# An antibody Fv against a DUF448 domain-containing protein

Target, from Bacteria candidate phyla: MIKKILKPFQEVLLQRKLCVGCTSQLDKADRIGILTKNSDLVECKCKRRYVFDRKLNQYRRASLQEDRQYIKNLKK

Starting heavy (HC) and light (LC) variable domains: VH: EVQLVESGGGLVKPGGSLRLSCAASGFTIGDYYMSWVRQTPEKRLEWVATISSRHGETYFPDSVQGRFTISRDNAKNSLYLQMNSLRAEDTAVYYCARGKQPRSSSAMASWGQGTTVTVSS VL: DIVMTQTPLSLSVTPGQPASISCKSSQSLVTDTGINYLNWYLQKPGQSPQLLIYLASIRASGVPDRFSGSGSGTDFTLKISRVEAEDVGVYYCLQTFTTKYTFGGGTKVEIK

In silico complex, binder last:
């Protein structure tokens, strides 16, 4: 129930390129890796992670699997 | 080989100013978070400044906010700490440190040898 | 600011025996995906600090496997399974969860 109510607010923040937790500008966040040919892994200063799609010019929350893959790559 | 060499330390009176330098080699300084950390005579470690990769955002603890500034010169591959309005409690060995991963706020993995700053009447 | 409290302040260890160092933070250092922004350093006599463990449990390159880090949230532990003479020095924890980094007060480890 609470997650369903918060999701529309998070979508508005993402459309405005803002972190859903701390509202920092995601365009100024760290681009810590390339996920695909057209997307980047992005880390806010509050440590929330996002995927930036270069073709759509839009952000979404990074998935748990994408976070795990980043940690796995650190160990290489 | 990654190397960081600090310089510019010395003796300064309270209220004075000093500029520390950190010459970096073996990596491109603008690709990493760079930090200054000081070690007091009591052997406490205190973080004093960070500059982010790419956008160059700067961060400071309250104890030095407004008195210290951090900057980098990508052409010289060098990091600087400008210290103004110095106080006795700023007496320390100042280390330059590089983050563990490029383009990410991370652990400080590479450290210089340090340069000593003494603030005394 | 996040306060980092280390215990004990000093530790005297017989060679070959284990050692354990605690670091507690005044605020949680874990993300919603389980990543802990807690790091461990060793400063050997006359040297600069060196990174031992980052992200609570990942050993830095070249660090012997007798060093291990554990814990989550606010409680973290560094363990040395068998202390050697080269392990003497001062150990520090560091949080990098916020943009204002804070160190613990340090734990001096020596051989008795």
């Amino acid at each position: 129930m609470i997650k369903k109510i918060l999701k529309p607010f998070q979508e508005v923040l993402l459309q405005r390129k803002l972190c859903v937790g701390c509202t920092s500008q995601l365009d100024k966040a760290d681009r810590i890796g390339i996920l695909t040919k057209n997307s980047d892994l992005v880390e806010c200063k509050c440590k929330r992670r996002y995927v930036f799609d270069r073709k759509l010019n839009q952000y979404r929350r990074a998935s748990l699997q994408e976070d795990r893959q980043y940690i796995k790559n650190l160990k290489k | 080989e990654v190397q960081l060499v600090e310089s510019g330390g010395g003796l300064v009176k309270p209220g004075g100013s000093l500029r520390l330098s950190c010459a970096a080699s073996g990596f491109t300084i603008g690709d990493y978070y760079m930090s200054w950390v000081r070690q007091t005579p009591e052997k406490r470690l205190e973080w004093v400044a960070t500059i982010s990769s790419r956008h160059g955002e700067t961060y400071f603890p309250d104890s030095v906010q407004g008195r210290f500034t951090i900057s980098r010169d990508n052409a010289k591959n060098s990091l600087y700490l400008q210290m103004n309005s110095l106080r006795a409690e700023d007496t320390a060995v100042y280390y330059c440190a590089r983050g563990k991963q490029p383009r990410s706020s991370s652990a400080m993995a590479s450290w210089g040898q340090g340069t000593t700053v003494t603030v005394s009447s | 600011d996040i306060v980092m409290t280390q215990t004990p302040l000093s530790l005297s260890v017989t060679p070959g025996q284990p050692a354990s160092i605690s670091c507690k933070s005044s605020q949680s250092l874990v993300t919603d995906t389980g990543i802990n922004y807690l790091n461990w350093y060793l400063q050997k006599p006359g040297q600069s600090p060196q990174l031992l463990i980052y992200l609570a449990s990942i050993r830095a390159s070249g660090v012997p496997d007798r060093f291990s880090g554990s814990g989550s949230g606010t409680d973290f532990t560094l363990k040395i399974s068998r202390v050697e003479a080269e392990d003497v020095g001062v150990y520090y924890c560091l949080q990098t969860f916020t943009t204002k980094y804070t160190f613990g007060g340090g734990t001096k480890v020596e051989i008795k």

The site spanned strand residues, including Asp30, Glu43, Lys47 and Arg49, and a helical face running from Leu64 to Lys75. Binder residues are prefixed HC or LC; all others are the target's. Numbering is sequential along each chain.

All structures and effects on binding were computed, not measured. Each candidate was built on, and compared with, the best design so far, called the reference.

## Around the target's strands

The first candidate put lysine in place of HC Ser53, asparagine in place of HC Arg103 and valine in place of LC Leu55. The serine had grazed Asp30, the arginine had hydrogen-bonded to the Arg31 backbone, and the leucine had brushed Ile71 and Leu74. The prediction was a setback. The complex could not be modeled reliably, and no single replacement could be blamed.

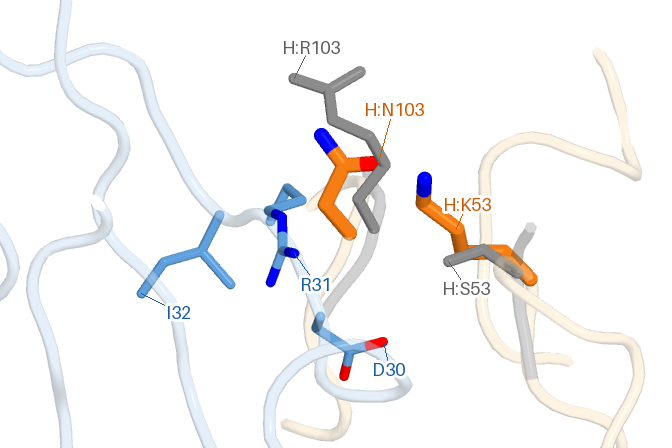
HC Asn103 and HC Lys53 with Asp30, Arg31 and Ile32; old side chains are gray, new ones orange and target residues blue. Each close-up shows one of several predicted models, with close polar atoms joined by dashes; the description keeps to bonds found in a majority of the models.

Next came glutamate in place of LC Asp32, which formed a salt bridge with Arg61. The binder was expected to bind as before. Glutamate kept the bridge, suggesting that either acid could reach the arginine.

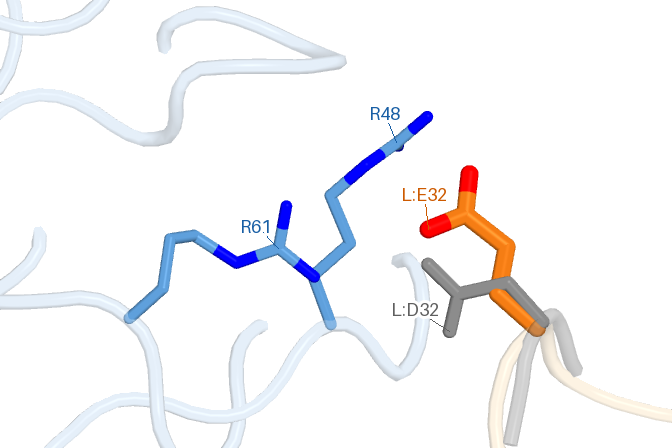
Glutamate in place of LC Asp32, with Arg48 and Arg61.

Histidine in place of HC Tyr33 was paired with tyrosine in place of HC Ser104. Tyr33 of the HC had rested against Asp30 and hydrogen-bonded to it; the serine had skimmed Asp30, Ile32, Glu43 and Tyr70. Modeling suggested that the binder retained its affinity. Histidine kept only the hydrogen bond, while the new tyrosine lay against Ile32 and Tyr70 and bonded to Arg49. A loss and a gain may have canceled.

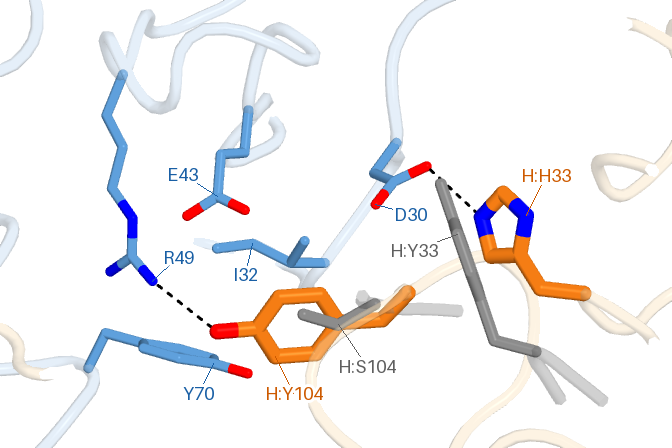
HC Tyr104 and HC His33, with Asp30, Ile32, Glu43, Arg49 and Tyr70.

Another candidate had asparagine in place of HC His55, which leaned on Lys28. Per the model, binding moved neither up nor down. Asparagine hardly reached Lys28, but HC Arg54 gained hydrogen bonds to the backbone of Lys28 and Ala29, perhaps compensating.

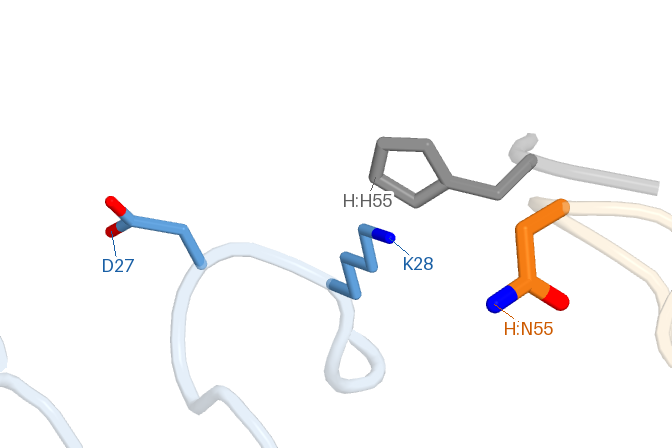
Asparagine in place of HC His55, with Asp27 and Lys28.

Asparagine was then tried in place of LC Thr31, which made only glancing contact with Lys47. This was a predicted improvement, and it became the reference. Asparagine settled against Lys47 and hydrogen-bonded to its backbone, while LC Tyr37 gained contact with Glu43. The amide probably reached a backbone group that threonine's shorter side chain could not.

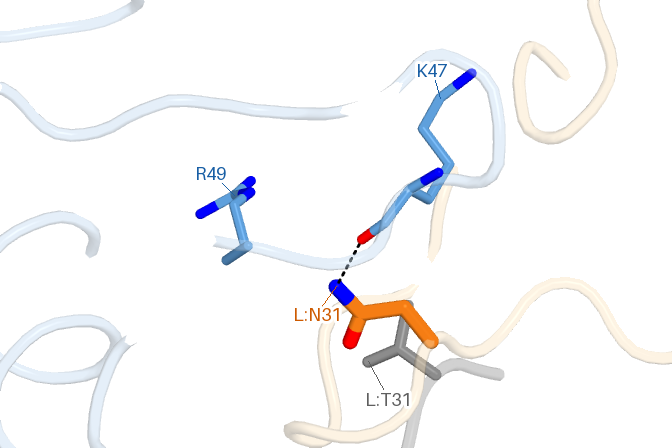
Asparagine in place of LC Thr31, with Lys47 and Arg49.

The following candidate carried glutamate in place of HC Ser104, then in faint contact with Asp30 and Ile32. The binder was predicted to bind as readily as before. Glutamate merely brushed Tyr70 and found no charged partner, consistent with a tolerant position.

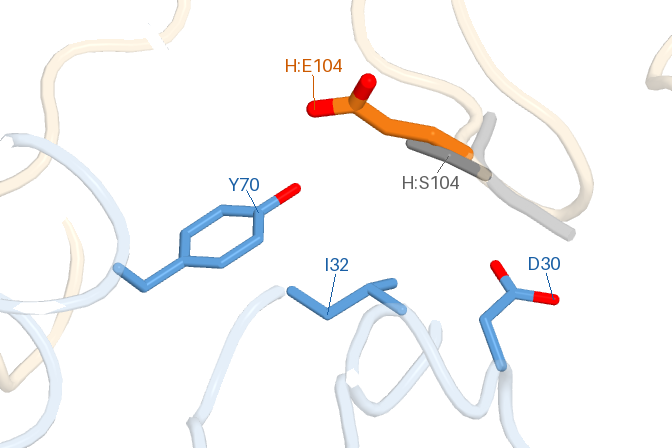
Glutamate in place of HC Ser104, with Asp30, Ile32 and Tyr70.

## CDR-L1 between strand and helix

Serine in place of HC Arg103 came together with arginine in place of LC Ile35. The old arginine had bonded to the Arg31 backbone, and the isoleucine had lain against Asp67 and Ile71. Modeling suggested a gain in affinity, and both replacements entered the reference. Serine sat loosely near Asp30, Arg31 and Ile32. LC Arg35 kept the helix contacts and added a salt bridge to Asp67, though it approached the like-charged Arg49. LC Asp32 also gained a bond to the Arg49 backbone. The salt bridge may have helped, but neither replacement was isolated.

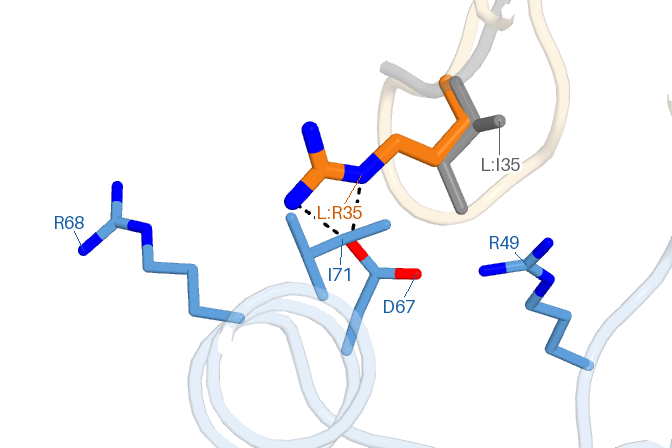
Arginine in place of LC Ile35, with Arg49, Asp67, Arg68 and Ile71.

Valine was next put in place of LC Gly34, which had no lasting contact with the target. Per the model, binding fell sharply. Valine found no steady partner either, and the loop's contacts shifted: LC Asp32 lost Arg48 and the Arg49 backbone, LC Thr33 lost its bond to Asp67, and LC Arg35 pressed against Arg49 and Tyr70. A branched residue may have strained this version of the loop, with arginine next door.

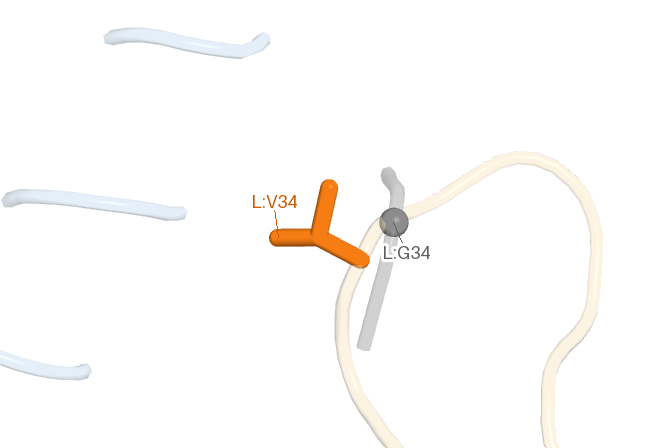
Valine in place of LC Gly34, with no target residue near enough to draw.

One candidate combined that same valine with glycine in place of HC Ala107 and valine in place of LC Ile58. Of the old residues, only the isoleucine held the target steadily, at Ile71 and Lys75. The result was a large predicted setback. LC Val34 now met Asp67 and Arg68, LC Val58 met Leu74 and Lys75, and HC Gly107 made no stable contact. LC Asp32 again lost Arg48 and the Arg49 backbone, so the same loop disturbance may have been responsible.

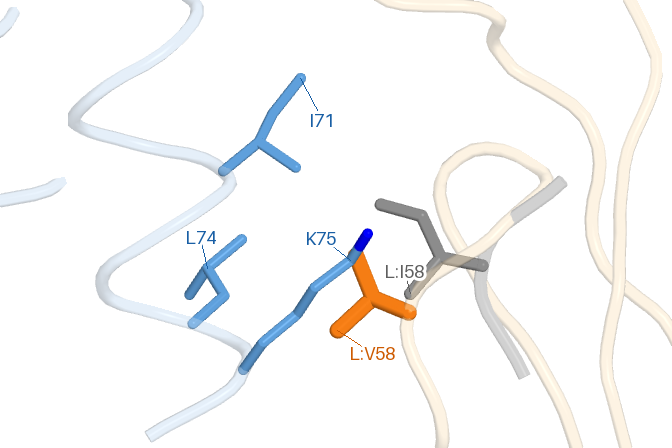
Valine in place of LC Ile58, with Ile71, Leu74 and Lys75.

Glutamine was tried in place of LC Asn31, which lay against Lys47 and bonded to its backbone. The binder was expected to bind less readily. Glutamine touched Lys47 and Arg48 but bonded to the Cys46 backbone instead, and LC Tyr37 lost its bond to Arg49. The extra methylene probably carried the amide past its best position.

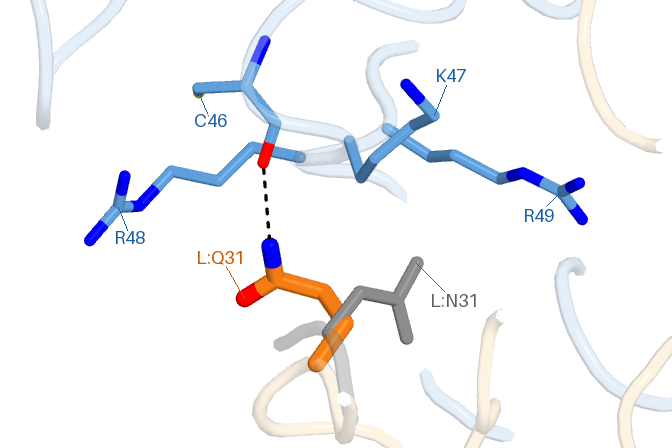
Glutamine in place of LC Asn31, with Cys46, Lys47, Arg48 and Arg49.

## The heavy chain near Asp30

Lysine went in place of HC Arg54, which had no persistent target contact in the reference. Modeling suggested that affinity was preserved. Lysine also stayed clear and kept the charge, so little changed.

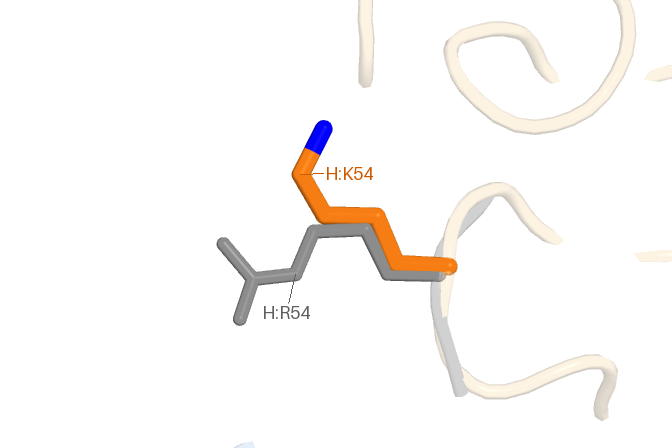
Lysine in place of HC Arg54, with no target residue within drawing range.

Arginine was then put in place of HC Tyr33, the ring resting on and bonded to Asp30. Predicted binding moved downward. Arginine formed a salt bridge with Asp30 but lost the close packing. An exposed ion pair, paid for by ordering a flexible side chain, may have been worth less than a ring that hydrogen-bonds.

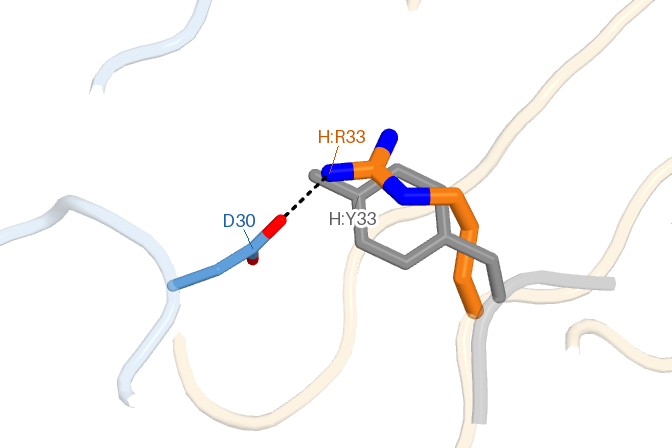
Arginine in place of HC Tyr33, with Asp30.

## The helical face and the Glu43 region

A further candidate put valine in place of LC Gly34, isoleucine in place of LC Arg35 and valine in place of LC Ile58. The glycine had lacked a steady partner, the arginine had bridged to Asp67 and touched Ile71 near Arg49, and the isoleucine had covered Ile71 and Lys75. The prediction was an improvement, and all three joined the reference.

LC Val34 nestled against Leu64, Asp67 and Arg68, LC Ile35 against Arg49, Asp67 and Ile71, and LC Val58 against Ile71, Leu74 and Lys75. LC Ser57 gained a bond to Lys75. Both earlier candidates with LC Val34 had contained LC Arg35, so the valine probably needed the smaller, uncharged neighbor to seat well. The individual contributions remained unresolved.

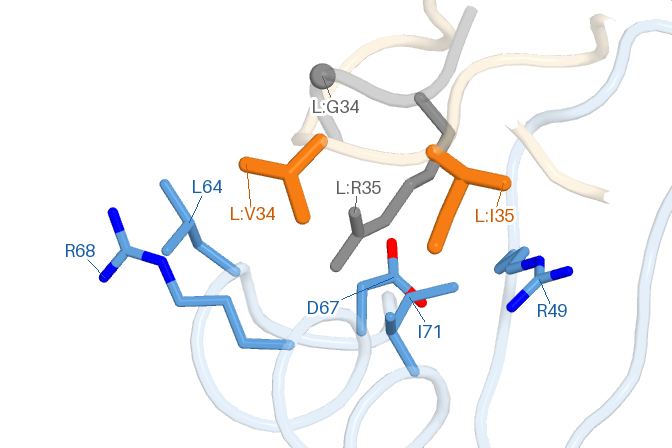
LC Ile35 and LC Val34, with Arg49, Leu64, Asp67, Arg68 and Ile71.

Arginine was restored in place of HC Ser103, which by then touched Asp30 and hydrogen-bonded to Glu43. The binder was predicted to bind as before. Arginine only skimmed Asp30, Arg31 and Ile32, so the serine's contacts appeared dispensable.

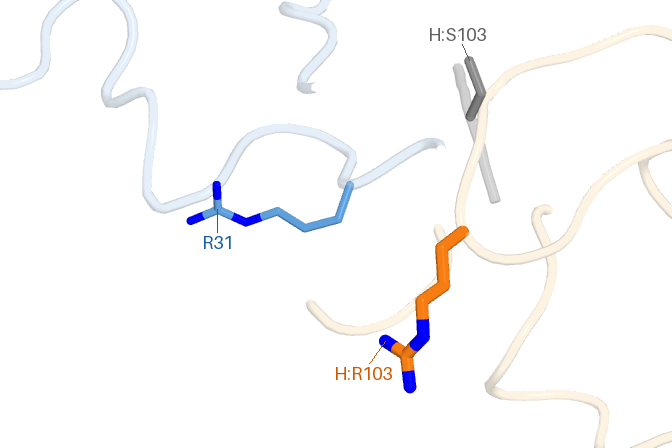
Arginine in place of HC Ser103, with Arg31 and the previous binder overlaid on the new pose.

Methionine was put in place of LC Tyr37, which hydrogen-bonded to Glu43 and Arg49 and lay against Glu43 and Lys47. Modeling suggested a large loss of affinity. No dependable pose emerged. Methionine has neither hydroxyl nor rigid ring, and probably could not hold this charged cluster.

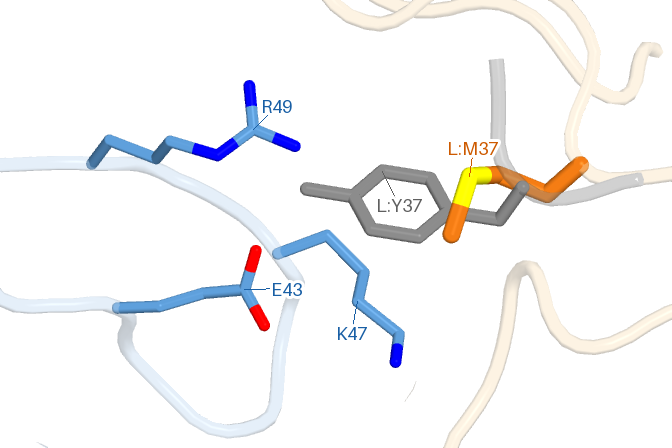
Methionine in place of LC Tyr37, with Glu43, Lys47 and Arg49.

## What this target wants

The best design differed from the start at HC Ser103 and LC Asn31, Val34 and Val58. It was predicted to bind far better, with a confidently modeled interface.

Its sequence: VH: EVQLVESGGGLVKPGGSLRLSCAASGFTIGDYYMSWVRQTPEKRLEWVATISSRHGETYFPDSVQGRFTISRDNAKNSLYLQMNSLRAEDTAVYYCARGKQPSSSSAMASWGQGTTVTVSS VL: DIVMTQTPLSLSVTPGQPASISCKSSQSLVNDTVINYLNWYLQKPGQSPQLLIYLASVRASGVPDRFSGSGSGTDFTLKISRVEAEDVGVYYCLQTFTTKYTFGGGTKVEIK

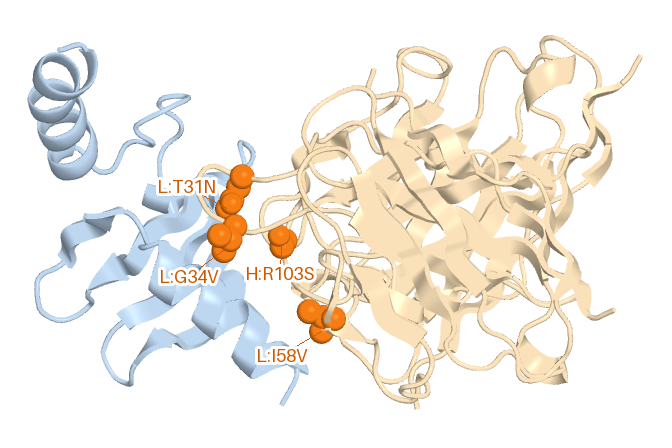
The final complex, with the target pale blue, the binder pale orange and side chains changed from the start as orange spheres.

The predictions favored an interface carried largely by CDR-L1. On the strands, they favored tyrosine at LC 37 for Glu43 and Arg49, asparagine at LC 31 for the Lys47 backbone, and either acid at LC 32 for Arg61. On the helix, they favored compact hydrophobic residues at LC 34, 35 and 58, taken as a set, with LC Thr33 bonding to Asp67. Tyrosine at HC 33 suited Asp30, while HC 54, 55, 103 and 104 tolerated some change.

They argued against methionine at LC 37, the longer glutamine at LC 31, arginine at HC 33, and LC Val34 beside LC Arg35.